# Shaping a nanobody against the loops of TdcF

The surface this nanobody covers on TdcF, a protein from Oscillibacter, is made of loops, where glycines lie among hydrophobic and charged side chains.

Target sequence: MKSAWSTPSAPRPSSWIAQVSKSDALGAAWVSGLISQEAGGEVITGTSVAEQTRLILENLKNIVEDMGLTMEHIIKTNIFMRDLKDFNEMDAVYRRYFNSENPPARQCVEAGVWGGLDVEISAVVVLR

Starting nanobody: QVQLVESGGGLVQAGDSLRLSCAASGRTSDIYAMAWFRQAPGKEREFVAAIDWDFNFIYYADSVRGRFTISKDNAKNTVNLRMNSLKSEDTAIYYCAALVGDPDKPPPDPENYDYWGQGTQVTVSS

Every structure and outcome here reflects a computer prediction, and none comes from an experiment. Numbering runs sequentially along each chain, without an antibody scheme, and residues belong to the binder unless assigned to the target.

## CDR2 beside target Ile17 and Trp114

Phe55 rests against target Ile17 and Trp114, while Asp104 in CDR3 grazes target Val113 and Gly116. What does F55P/D104L do?

Result: The ranking hardly moves, and the starting design remains the current lead. Pro55 keeps only target Trp114, and Asp54 and Ile58 lose hydrogen bonds to target Ser14 and Gly41. However, Leu104 meets target Gly112, and the CDR3 backbone bonds to target Gly115 and Gly116, so gains may offset losses.

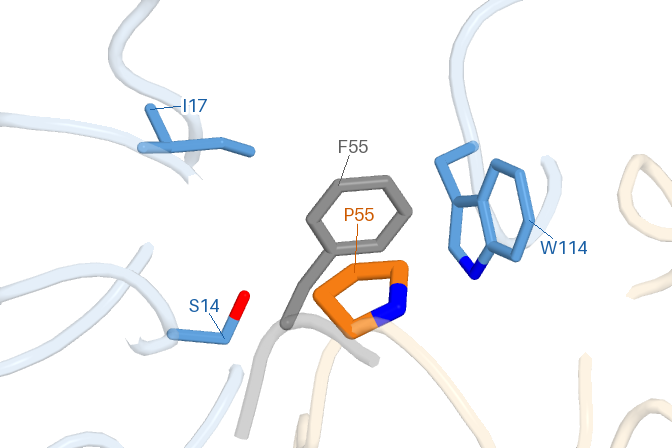
F55P near target Ser14, Ile17 and Trp114, with the old side chain gray, the new one orange and target residues blue. The close-ups each come from a single predicted structure, whose polar contacts are dashed; the description keeps to bonds found in a majority of the models.

Next door, Asn56 lightly brushes target Pro13, Ser14, Gln37 and Gly41. How does F55G/N56D fare, removing the ring at 55 and adding a charge at 56?

Result: It ranks far worse, with no reliable pose to inspect. Glycine may loosen the loop, although the aspartate could also contribute.

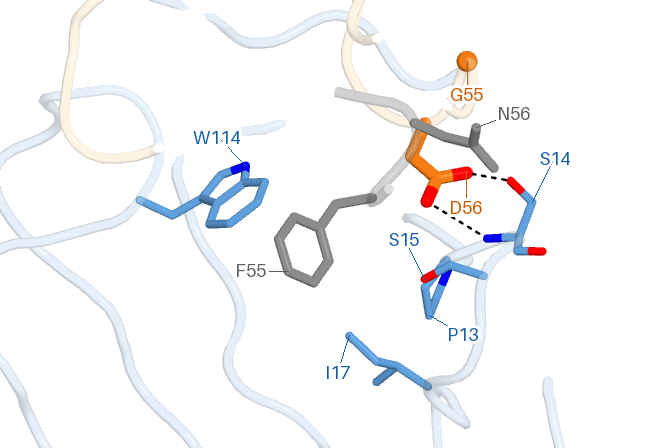
F55G/N56D with target Pro13, Ser14, Ile17 and Trp114.

What if that lightly engaged asparagine becomes hydrophobic instead, in F55G/N56L?

Result: The predicted loss is again large, and the binder's placement is uncertain. Suspicion falls on the shared glycine, but both variants also remove Asn56.

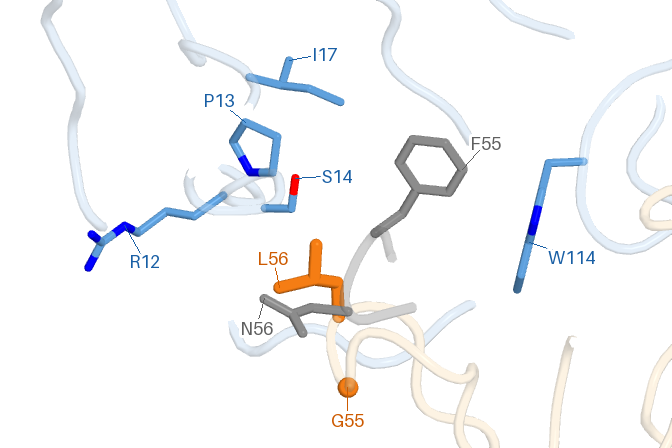
F55G/N56L with target Arg12, Pro13, Ser14, Ile17 and Trp114.

## The backbone pairings and their neighbors

Ile58 in CDR2 pairs its backbone with target Gly41 and Val43 and leans on target Gly41 and Glu42, whereas Pro106 in CDR3 has no steady partner. What follows from I58L/P106S?

Result: This variant outperforms in silico and becomes the current lead. Leu58 keeps the pairing but leaves target Glu42, and Ser106 skims target Gly115 and Gly116. Pro103 and Asp104 gain backbone bonds to those glycines, and Asp104 forms a salt bridge with target Arg82, while Tyr32 loses its packing on target Trp114 and Asp54 its bond to target Ser14. Removing the proline may let CDR3 settle closer, though neither substitution is tested alone.

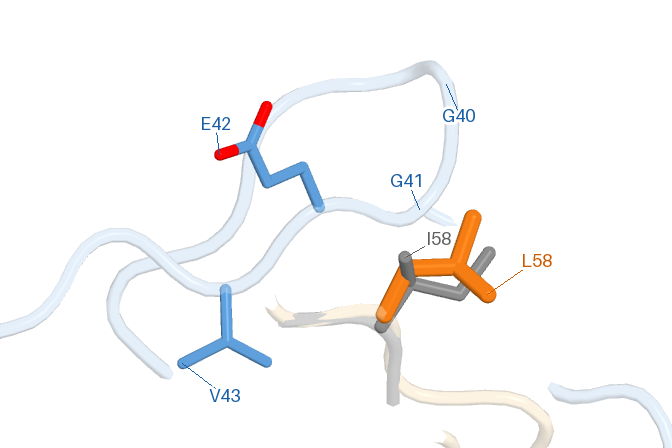
I58L alongside target Gly40, Gly41, Glu42 and Val43.

Phe57 spreads across target Ile35, Gln37, Val43 and Trp114, and Asp54 now only just reaches target Ser14. Where does D54N/F57V rank?

Result: It ranks worse. Asn54 regains a hydrogen bond to target Ser14 and Tyr32 returns to target Trp114, but Val57 holds only target Val43. Valine may be too short for this patch.

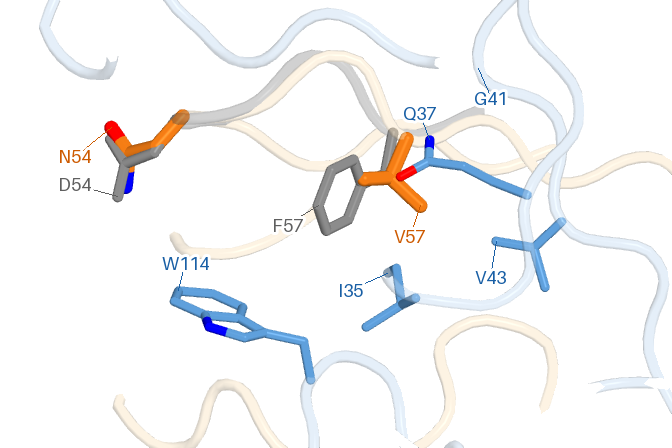
D54N/F57V with target Ile35, Gln37, Val43 and Trp114.

In CDR3, Pro103 sits on target Trp114 and bonds to the backbone of target Gly115, while Pro108 grazes target Thr45. What happens with P103L/P108S?

Result: The pair is predicted to be damaging. Leu103 retains the proline's contacts, Ser108 has no steady partner, and Asp54 and Asp104 even gain contacts with target Ser14 and Gly112. The contacts do not explain the loss; perhaps proline's stiffness helps shape the loop.

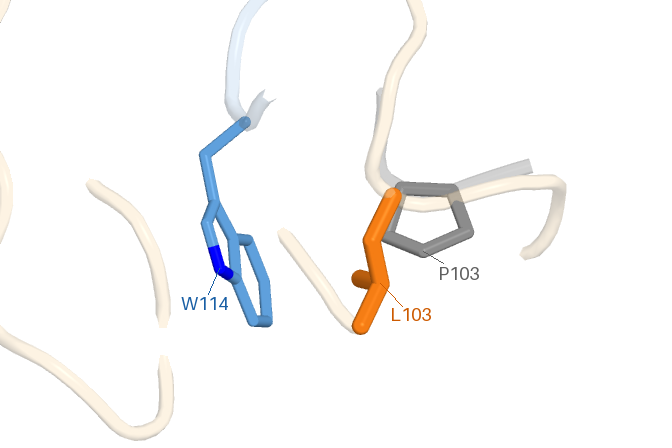
P103L against target Trp114.

Asp52 in CDR2 hydrogen-bonds to target Trp114, and Lys105 in CDR3 brushes target Gly115 and Gly116. How does D52E/K105R, which preserves both charges, compare?

Result: It underperforms badly in silico, yielding no dependable pose. Glutamate's extra carbon could misplace the hydrogen bond, but the arginine cannot be excluded as a cause.

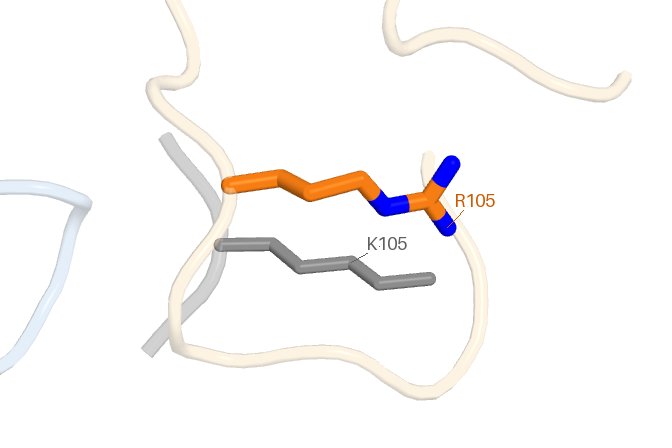
K105R, with no target residue near enough to draw.

## CDR2 from target Ile35 to Ser14

Phe55 covers target Ile17, Phe57 covers target Ile35, Gln37 and Val43, and both touch target Trp114. What comes of making them aliphatic with F55L/F57V?

Result: A large predicted loss follows, and the complex cannot be placed with confidence. The earlier variant containing F57V suffers less, which suggests that Leu55, or the loss of both rings together, adds to the damage.

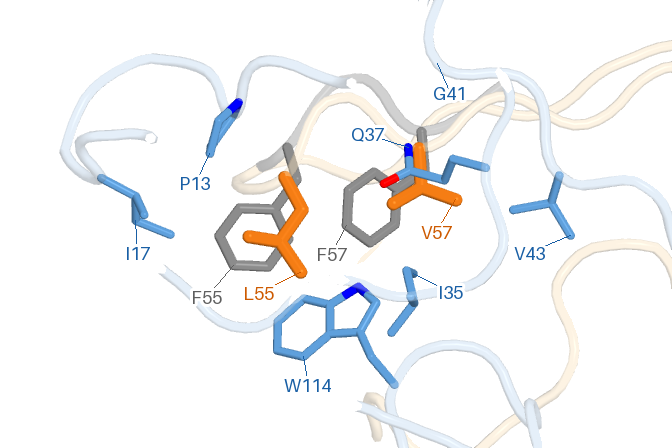
F55L/F57V among target Ile17, Ile35, Gln37, Val43 and Trp114.

Asn56 now only skims target Gly41, beside the broad footprint of Phe57. What do two leucines, N56L/F57L, bring?

Result: The variant ranks worse. Leu56 finds no stable contact and Leu57 keeps only target Ile35 and Val43, although Tyr32 gains packing on target Trp114 and a bond to target Gly115. Either the lost amide or the reduced reach at 57 could be responsible.

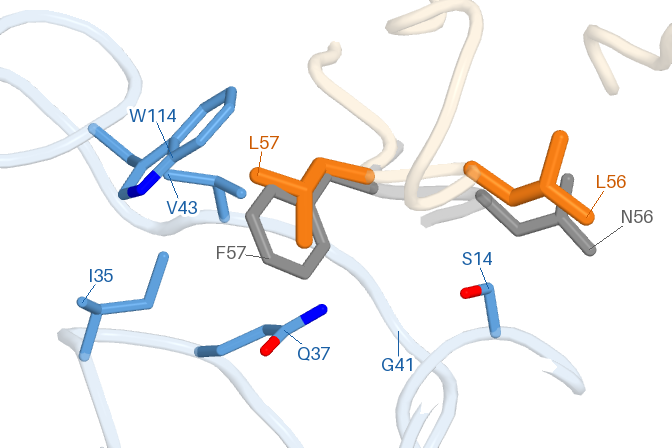
N56L/F57L with target Ile35, Gln37, Gly41, Val43 and Trp114.

Asp104 has its salt bridge to target Arg82 and its backbone bond to target Gly116, and Phe57 still spans its largely hydrophobic patch. How does F57R/D104T turn out?

Result: It is predicted to be advantageous and becomes the current lead. Arg57 lies on target Ile35 and Val43, plausibly using its long hydrocarbon stem. Thr104 gives up the salt bridge, keeps the backbone bond and meets target Gly112, while Tyr32 regains target Trp114. Since Leu57 has the same partners as Arg57, those contacts alone cannot explain the gain.

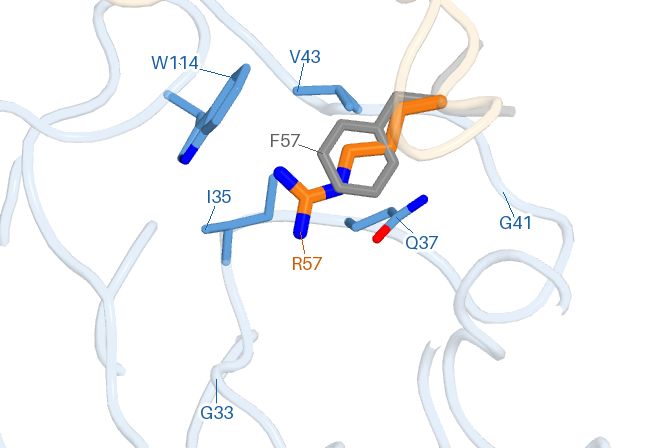
F57R with target Ile35, Gln37, Val43 and Trp114.

Asp30 in CDR1 has no steady contact, and Phe55 still rests on target Ile17 and Trp114. What does D30S/F55P do in this setting?

Result: A predicted gain makes this the current lead. Ser30 stays off the target, and Pro55 lies against target Ser14. Trp53 now packs against target Trp114, while Asp54 and Asn56 bond to the backbone of target Ser14 and Arg12, respectively. Proline may organize the turn, but its earlier neutral showing suggests that any benefit depends on the accompanying substitutions.

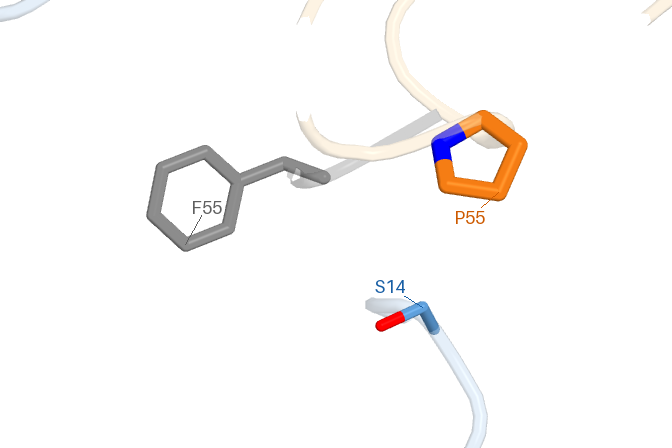
F55P beside target Ser14, with the old binder overlaid on the new pose.

## Around target Trp114 and the rim

Trp53 in CDR2 contacts target Ile17 and Trp114, and Pro103 contacts target Trp114 and Gly115. What is the effect of W53L/P103Y?

Result: It underperforms in silico. Tyr103 preserves the proline's contacts, but Leu53 loses target Ile17, and Pro55 and Arg57 lose target Ser14 and Ile35. New contacts from Tyr32, Arg57 and Pro108 apparently do not compensate. As before, replacing Pro103 may disturb the shape of CDR3.

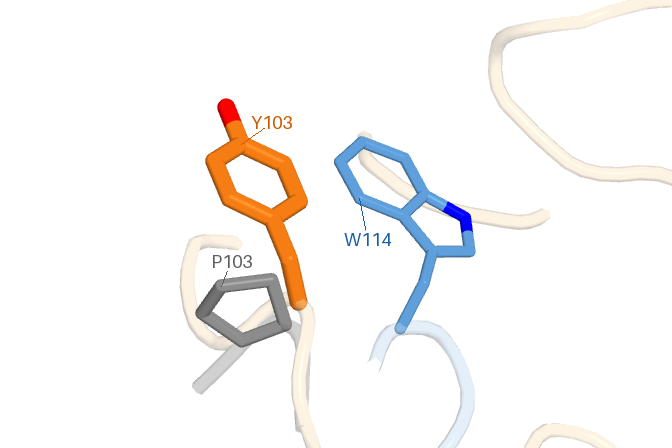
P103Y next to target Trp114.

Leu58 touches target Gly41 and pairs with the backbone of target Gly41 and Val43. What if it changes together with that same Trp53, in W53N/L58F?

Result: The pair is predicted to be tolerated, ranking about level, and the current lead stays. Asn53 keeps target Trp114 but not Ile17, and Arg57 loses target Ile35. Phe58 retains the pairing and adds target Glu42, while Asp52 bonds to target Trp114, which may balance the losses.

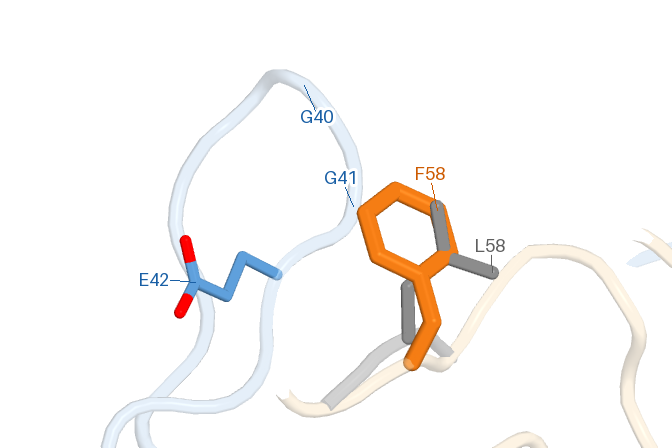
L58F beside target Gly40, Gly41 and Glu42.

Asn56 now bonds to the backbone of target Arg12 and Pro13, rests on that proline, and bonds through its own backbone to target Gln37. With Pro108 just grazing target Thr45, how does N56G/P108R fare?

Result: It ranks far worse and gives no trustworthy pose. Losing the asparagine's hydrogen bonds is a plausible cause, though both variants that replace Pro108 also rank lower.

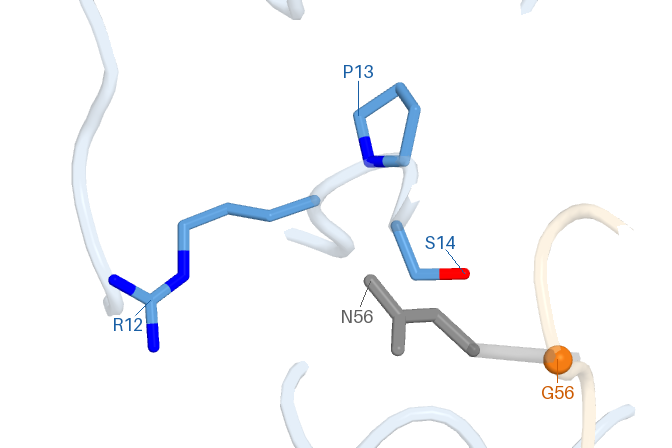
N56G with target Arg12, Pro13 and Ser14.

Tyr32 in CDR1 leans on target Trp114, and Tyr59 in CDR2 on target Val43 and Thr45. What happens when Y32F/Y59F removes their hydroxyls?

Result: The ranking is essentially unchanged, so the current lead keeps its tyrosines. Both phenylalanines make the same contacts, suggesting that the rings do the work.

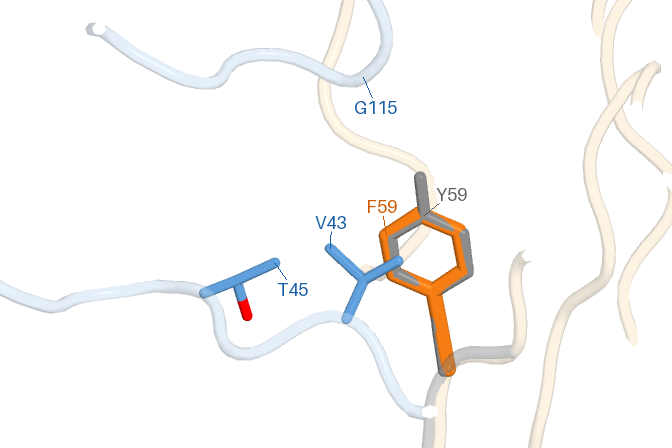
Y59F with target Val43, Thr45 and Gly115.

## The whole interface

The best design carries D30S/F55P/F57R/I58L/D104T/P106S. It ranks far better than the start, and its interface is predicted with confidence.

Final sequence: QVQLVESGGGLVQAGDSLRLSCAASGRTSSIYAMAWFRQAPGKEREFVAAIDWDPNRLYYADSVRGRFTISKDNAKNTVNLRMNSLKSEDTAIYYCAALVGDPTKSPPDPENYDYWGQGTQVTVSS

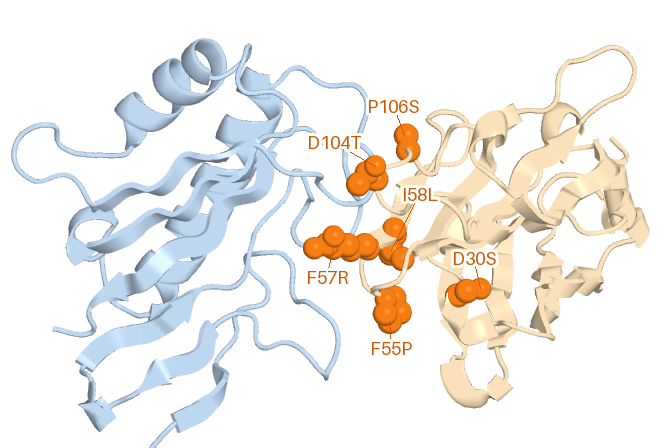
The final complex, with the target pale blue, the binder pale orange and side chains that differ from the start as orange spheres.

What does this target want from a binder? The predictions favor backbone pairing with its glycine-rich loops: position 58, as leucine or phenylalanine, with target Gly41 and Val43, and Pro103 and Thr104 with target Gly115 and Gly116. The salt bridge to target Arg82 appears dispensable.

They also favor surrounding target Trp114 with Pro103, an aromatic ring at 32 and the more replaceable Trp53. A turn of Asp54, Pro55 and Asn56 engages target Arg12 to Ser14. A long side chain at 57 and a ring at 59 cover target Ile35, Val43 and Thr45, while framework Tyr60 and Arg65, never varied, hold target Glu42.

The predictions disfavor variants with glycine or leucine at 55, valine or leucine at 57, the D52E/K105R pair, or replacements for Asn56, Pro103 or Pro108. Because every substitution comes with a partner, each of these single-position preferences remains an inference.